Mutations in a nanobody designed against the proteinase inhibitor I42 chagasin domain-containing protein of Mycobacteriaceae

Target sequence: MNRRMLIAVIATALVLPGCSHTGPPPRQTVTVAVSYDDLLTHKTVTRQASLRVGDALTVSLGANPSTGYQWDSQAQISNGAVLTQTGHRTVAPDDGRPGASGSQEWTFEAMAPGTAAITTSYGQPWPGGQKQAWTFTAQVTVG

Starting nanobody, numbered sequentially along the chain: EVQLVESGGGVVQPGGSLRLSCVASRINVRYYVMAWYRQTPGNQRDWLATITPSDKTYYADSVKGRFTVSRDNAKNTVYLQMNSLRPEDTALYYCRDYGYQYWGQGTLVTVSS

Structure prediction before any mutation:
């Protein structure tokens, strides 16, 4: 009676140990997005993100430059050893109409385990312009 | 890469007028905040005027009423019309793009009696 159970148990046990599942996980891109309409409702927005070393993070924030407001293109990062900004771009509205809202996108790379905060502010960039009308913070943990 | 090329500078007498041009390439000026600055030797660049994508304009107190910023989207060009020029307006004038944070090379304006 043991041979049928032993064969099934042996075959199942040999297949179950993670021979093919122990490889490193693929690099991923994490996206954090806040719409323009959400930002109109809240002056200060905080989000959380979890990354592994080598992962990318994309932050997308709604923006409408028609009155001269924009997010700071260089984000402040509390711990540059953990996380670094790799890029920034302005994304036009889908319909291309002047005055419609679009977005700004930042990209970051996770460099080392730890925590870092990303901060940027929405305001008029010229001297004497309105500053820090809105703020955004991402609290990032890198494992 | 984005390029901004200023032109129209020169020598004028006090009370005179000049129009500066800033021609942009690899950026569509209709989508971005554009500005004019000036600089005298040994000083930082001073902001003068800003134009938004909706054609709202803003001016430094020192030039308000004398200078006018405008844009021609078809020519991808930003202008600064300078009237009632004074000796203290003598400077190198720069165009700035706030989309990609580029500057032009500048154009020299000299106001002398």
């Amino acid at each position: 009676m043991n041979r049928r159970m032993l064969i099934a148990v042996i075959a199942t046990a040999l297949v179950l140990p993670g021979c093919s599942h122990t490889g490193p996980p693929p690099r991923q891109t994490v996206t954090v997005a806040v719409s323009y309409d959400d930002l109109l409702t809240h002056k200060t927005v905080t989000r959380q993100a979890s990354l592994r070393v080598g992962d990318a993070l994309t932050v997308s924030l709604g923006a409408n430059p028609s009155t001269g407001y924009q997010w700071d293109s260089q984000a402040q990062i509390s711990n540059g050893a953990v996380l670094t900004q790799t890029g920034h771009r302005t994304v036009a509205p889908d319909d291309g109409r002047p005055g419609a809202s679009g977005s700004q996108e930042w990209t970051f790379e996770a460099m080392a385990p730890g925590t870092a905060a990303i901060t940027t502010s929405y305001g008029q960039p010229w001297p004497g312009g309105q500053k820090q009308a809105w703020t955004f913070t991402a609290q990032v943990t890198v494992g | 890469e984005v390029q901004l090329v200023e032109s129209g500078g020169g020598v004028v007498q006090p009370g005179g007028s000049l129009r500066l041009s800033c021609v942009a390439s690899r950026i569509n000026v209709r989508y971005y905040v554009m500005a004019w600055y000036r600089q005298t030797p040994g000083n930082q660049r001073d902001w003068l005027a800003t134009i938004t994508p909706s054609d709202k304009t803003y001016y430094a107190d020192s030039v308000k009423g004398r200078f006018t910023v405008s844009r021609d989207n078809a020519k991808n060009t930003v202008y600064l019309q300078m009237n009632s020029l004074r000796p203290e307006d003598t400077a190198l004038y720069y165009c700035r793009d706030y989309g990609y944070q580029y500057w032009g090379q500048g154009t020299l304006v000299t106001v002398s009696s």

Every structure and outcome described here is a computed prediction, not a laboratory measurement.

1. The first trial makes P53A in the starting design, whose CDR2 proline rests against target loop residues P65 and S66. The mutation is predicted to be very harmful, and the starting design remains the parent. The variant cannot be placed on the target with confidence, so its contacts are unknown. Proline's ring restricts the backbone, and losing it may loosen CDR2.

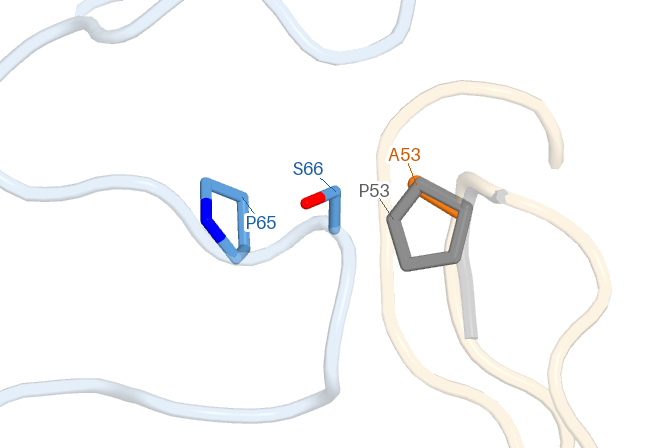
P53A is laid onto the parent's pose beside target P65 and S66, with the old side chain gray, the new one orange and target residues blue. Only one of the repeated predictions is pictured each time, with dashes for its possible hydrogen bonds; the text goes by what most predictions agree on, which may be fewer bonds.

2. S54G removes the neighbouring CDR2 side chain, a serine hydrogen-bonded to the backbone of target S66. This is predicted to be helpful, and the variant becomes the parent. G54 bonds to S66 backbone to backbone, while binder Y31 gains contact with target A92 and binder P53 loses touch with S66. Glycine probably lets the loop turn in a way that brings the main chains together.

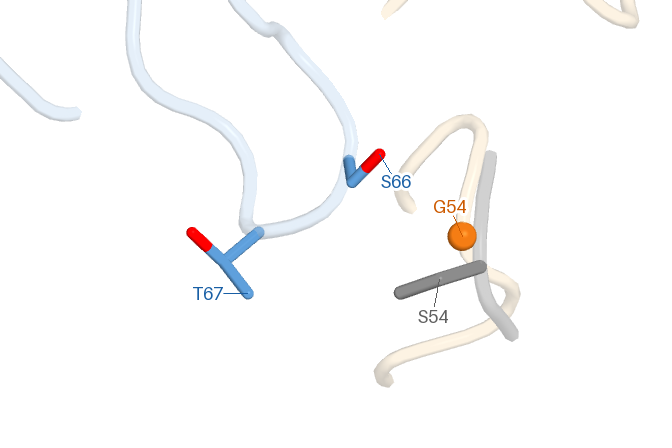
S54G is shown with target S66 and T67.

3. In CDR1, V33 lies against target G68 and W126, and V33I lengthens it by one carbon. The prediction is that the mutation is helpful, and it is carried forward. I33 keeps those contacts and also reaches target P65, Q70 and P125, while binder P53 again touches S66. The larger hydrophobic side chain seems to fill space between the target loops bearing G68 and W126.

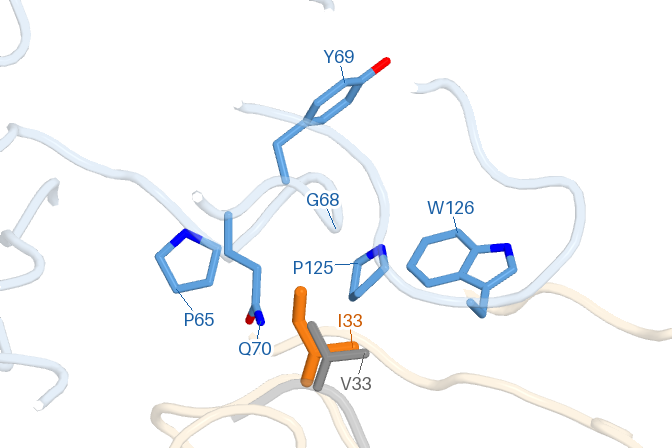
V33I is shown with target P65, G68, Y69, Q70, P125 and W126.

4. Y100E replaces a CDR3 tyrosine that only grazes target T90. Glutamate is predicted to be helpful and joins the parent. E100 hydrogen-bonds to target H88 and the backbone of T90 and lies against R89, while binder Y31 gains target P93. A flexible polar side chain probably reaches the bonding groups of this target strand more readily than a rigid ring.

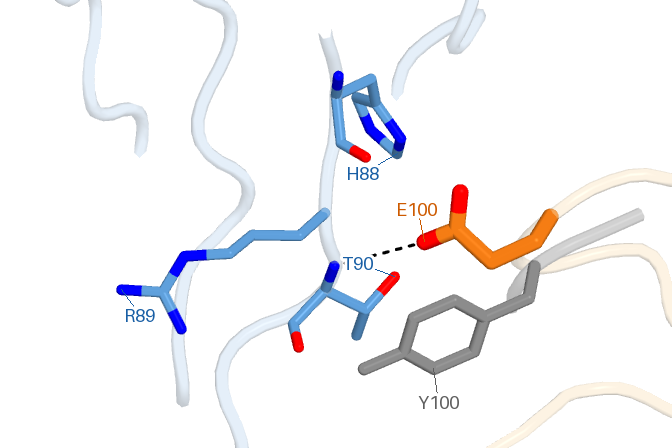
Y100E is shown with target H88, R89 and T90.

5. G54Y puts a large aromatic residue where the parent's CDR2 glycine bonds to the backbone of target S66. The mutation is predicted to be harmful and is discarded. Y54 touches target S66, P98 and G99 and hydrogen-bonds to the G99 backbone, but the bond to S66 is gone, and binder T52 loses target T67. A close fit along the S66 loop appears to be worth more than these new contacts.

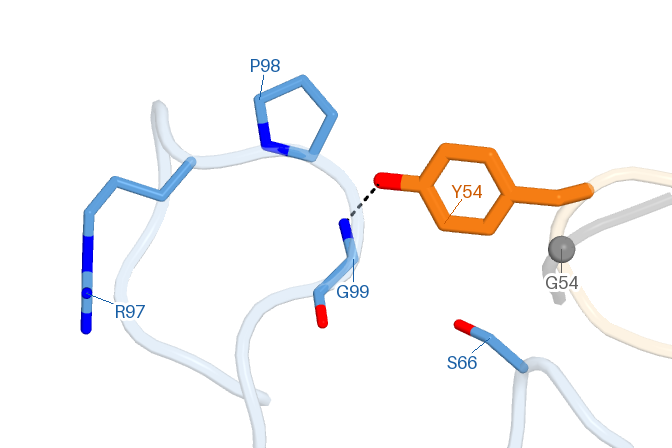
G54Y is shown with target S66, R97, P98 and G99.

6. P53N exchanges the CDR2 proline lying on target P65 and S66 for a polar residue. Asparagine is predicted to be harmful, so the parent stands. N53 touches the same residues, and the contacts therefore do not explain the loss. As with alanine, the missing backbone restraint is a plausible cause.

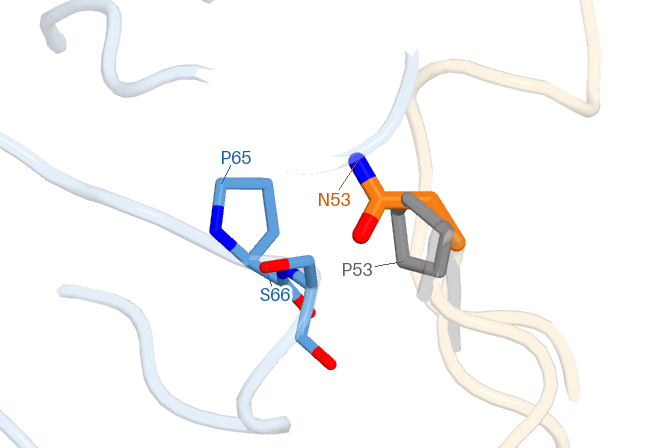
P53N is shown with target P65 and S66.

7. Binder Y58, in CDR2, leans on target W126, and Y58L makes it aliphatic. The change is predicted to be harmless, but brings no gain and is not kept. L58 still meets W126, although binder I33 loses that residue, binder T52 loses target T67, and the bond from binder G54 to target S66 disappears. The contacts do not explain why these losses are tolerated, but position 58 seems not to need a ring.

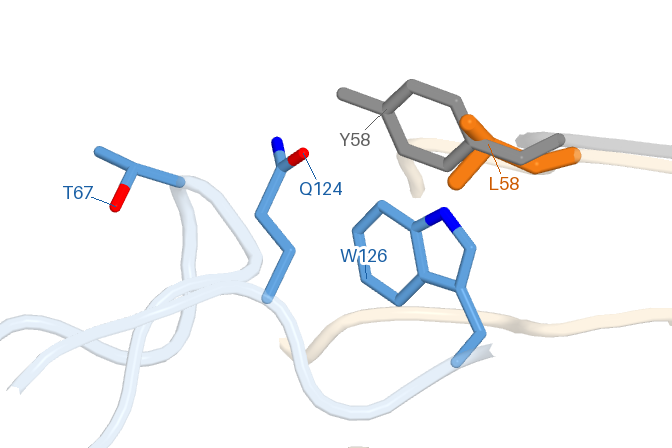
Y58L is shown with target T67, Q124 and W126.

8. Y58F removes only the hydroxyl from the same tyrosine beside target W126. Phenylalanine is predicted to be harmless, and the parent is unchanged. F58 preserves the contact with W126, which suggests that the hydroxyl contributes little.

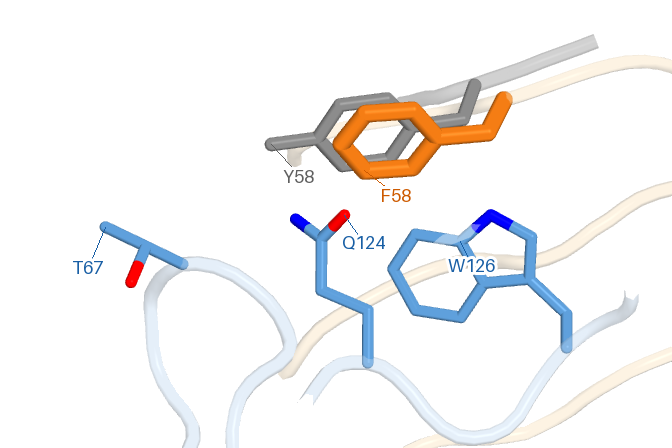
Y58F is shown with target T67, Q124 and W126.

9. P53F sets a bulky ring in place of the CDR2 proline that contacts target P65 and S66. This mutation is predicted to be severely harmful and is dropped. F53 touches both residues, but binder T52 loses its hydrogen bond to the S66 backbone while gaining target W126. Binder I33 and Y31 also lose target P65 and P93, respectively. Bulk may disturb the neighbours, although the alanine and asparagine results point to the loss of proline itself as the shared problem.

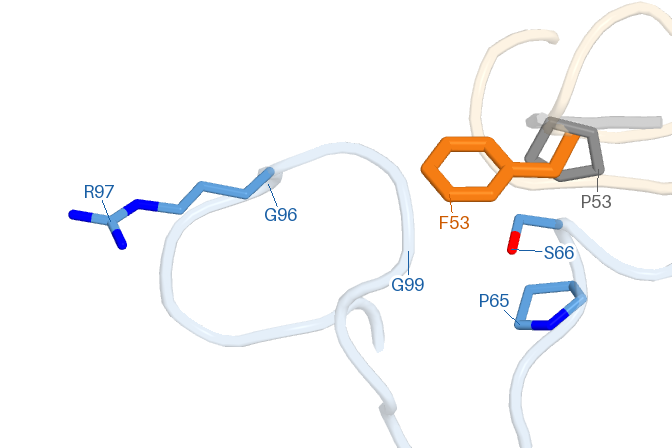
P53F is shown with target P65, S66, G96, R97 and G99.

10. Y98H alters a CDR3 residue that contacts target P125 and W126 and hydrogen-bonds through its backbone to target Q70. Histidine is predicted to be harmless, and the parent keeps its tyrosine. H98 retains Q70 and P125 but no longer reaches W126. Binder Y37 gains target P127, while binder Y31 and T52 lose target P93 and T67, respectively. The surviving backbone bond may be why a smaller ring suffices.

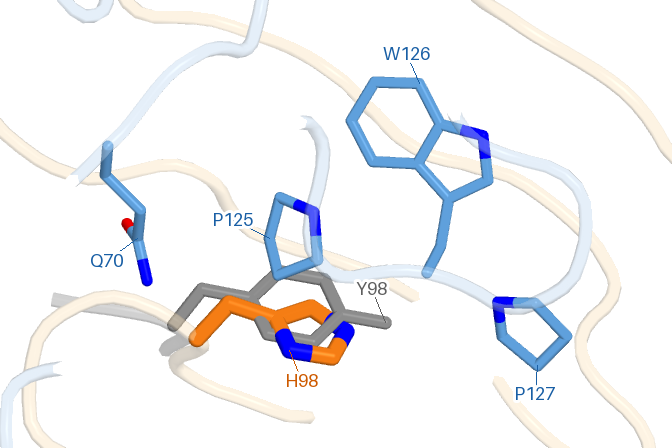
Y98H is shown with target Q70, P125, W126 and P127.

11. I33A shortens the CDR1 isoleucine, which in the current parent touches target P65, G68, Y69, Q70, P125 and W126. The prediction finds this harmful, and isoleucine stays. A33 has only a faint contact with W126, binder Y31 loses target P93, and binder E100 loses its bond to the target T90 backbone. Alanine, valine and isoleucine together suggest that filling this space improves the fit.

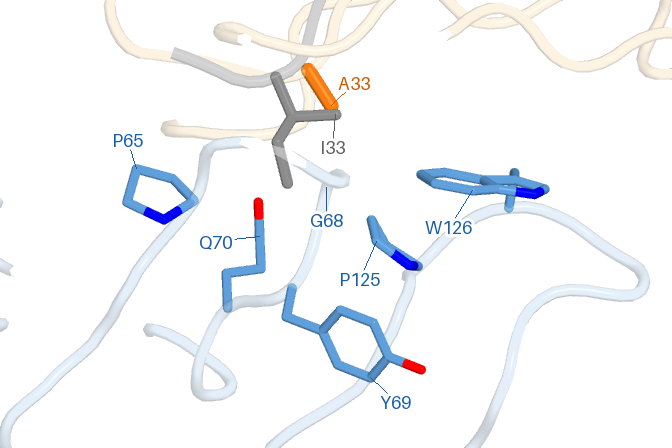
I33A is shown with target P65, G68, Y69, Q70, P125 and W126.

12. T50L enlarges a CDR2 residue that sits against target W126. Leucine is predicted to be very harmful and is not adopted. L50 still touches W126, but binder I33 no longer does, and binder T52 trades its contacts with target T67 and G68 for one with S66. The longer side chain probably crowds the tryptophan and shifts the surrounding interface.

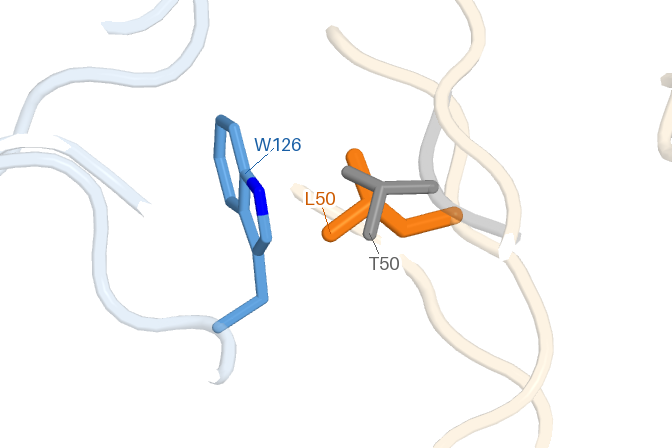
T50L is shown with target W126.

13. Y98F takes the hydroxyl from the CDR3 tyrosine that lies on target P125 and W126 and bonds through its backbone to Q70. The mutation is predicted to be harmless and leaves the parent in place. F98 reproduces all these interactions, so the ring and main chain seem to do the work.

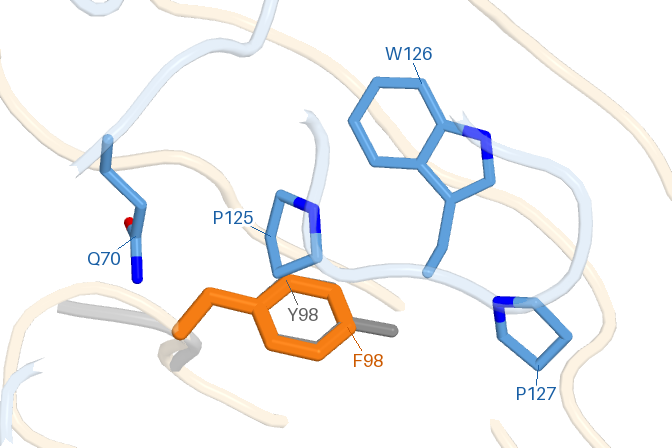
Y98F is shown with target Q70, P125, W126 and P127.

14. Y58H offers target W126 a smaller, more polar ring than the CDR2 tyrosine it contacts in the parent. This is predicted to be harmless and is not carried forward. H58 maintains the contact, as leucine and phenylalanine do, suggesting that the position needs some surface against W126 but no particular chemistry.

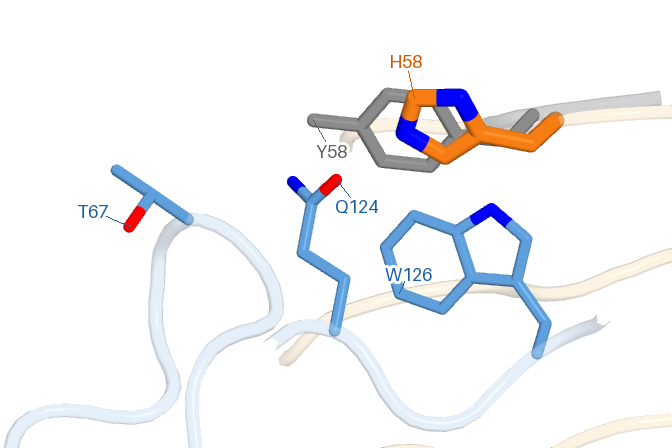
Y58H is shown with target T67, Q124 and W126.

15. In CDR2, T52 hydrogen-bonds to the backbone of target S66 and touches T67 and G68; T52P replaces it with proline. The predicted effect is harmless, and threonine is retained. P52 keeps T67 and G68 but lacks the hydrogen bond, and binder I33 loses target W126. A compact shape may matter more here than the bond, or proline's rigidity may compensate for its loss.

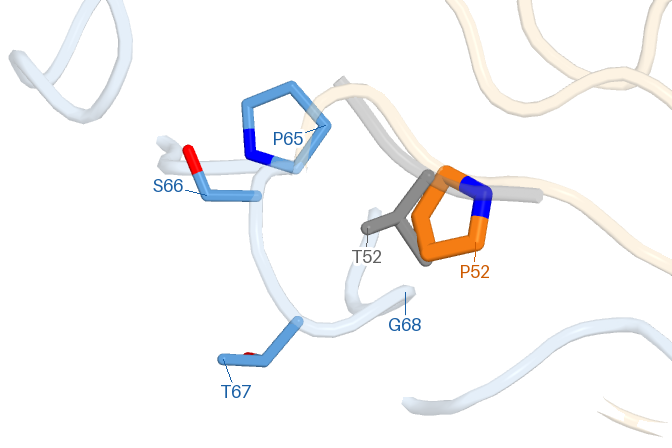
T52P is shown with target P65, S66, T67 and G68.

16. E100Q neutralizes the CDR3 glutamate that touches target R89 and bonds to H88 and the T90 backbone. Glutamine is predicted to be harmless, so glutamate remains. Q100 keeps only the bond to T90, but the backbone of binder G99 now also bonds to that residue, and binder Q101 reaches target S73. The negative charge thus appears dispensable, perhaps because these new contacts offset the lost ones.

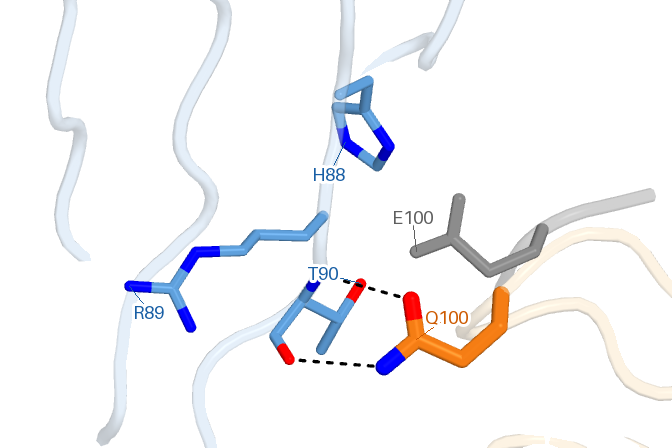
E100Q is shown with target H88, R89 and T90.

17. T50V swaps hydroxyl for methyl in the CDR2 threonine against target W126. Valine is predicted to be harmless, and the parent is kept. V50 holds the same contact. Since valine resembles threonine in shape and leucine in hydrophobicity, size and branching probably govern this position more than polarity does.

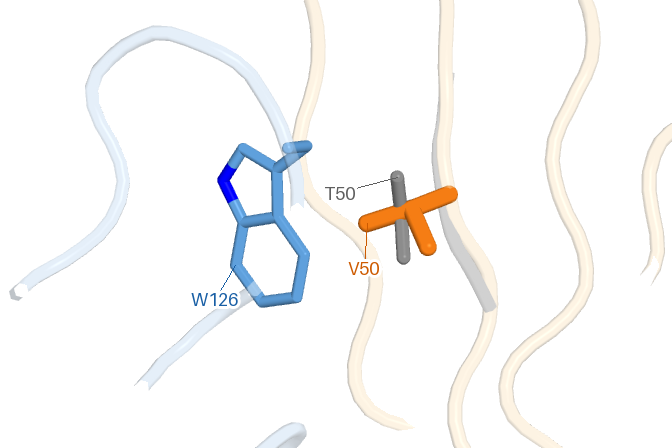
T50V is shown with target W126.

The best design is the one reached in trial 4. It carries V33I, S54G and Y100E, has a confidently modelled interface, and is predicted to be a large improvement on the start.

Final nanobody: EVQLVESGGGVVQPGGSLRLSCVASRINVRYYIMAWYRQTPGNQRDWLATITPGDKTYYADSVKGRFTVSRDNAKNTVYLQMNSLRPEDTALYYCRDYGEQYWGQGTLVTVSS

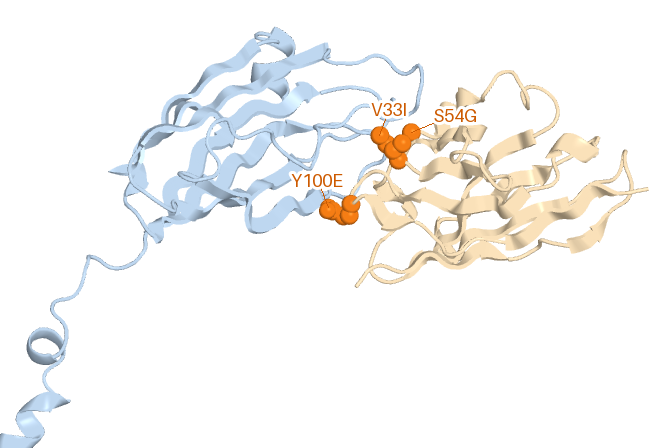
The final complex is shown with the target pale blue, the binder pale orange and the side chains that differ from the start as orange spheres.

The predictions favor a binder that fits closely against the target's loops from P65 to Q70 and from P125 to P127. Binder position 33 bridges them and does best with isoleucine, ahead of the smaller valine and alanine. Target W126 is also surrounded by binder W47, which is untested, and by positions 50, 58 and 98. Position 50 favors a small branched residue, threonine or valine, and leucine is to be avoided. Position 58 accepts tyrosine, phenylalanine, histidine or leucine, while position 98 accepts any of those three rings with its backbone bonded to target Q70.

Along target P65 to G68, the predictions favor a compact CDR2, with threonine or proline at 52, proline at 53 and glycine at 54. Replacing P53 or placing tyrosine at 54 is to be avoided, even where contacts are preserved or added. At the target strand from H88 to T90, they favor a flexible polar side chain at binder position 100, either glutamate or glutamine, that can hydrogen-bond to the backbone of T90.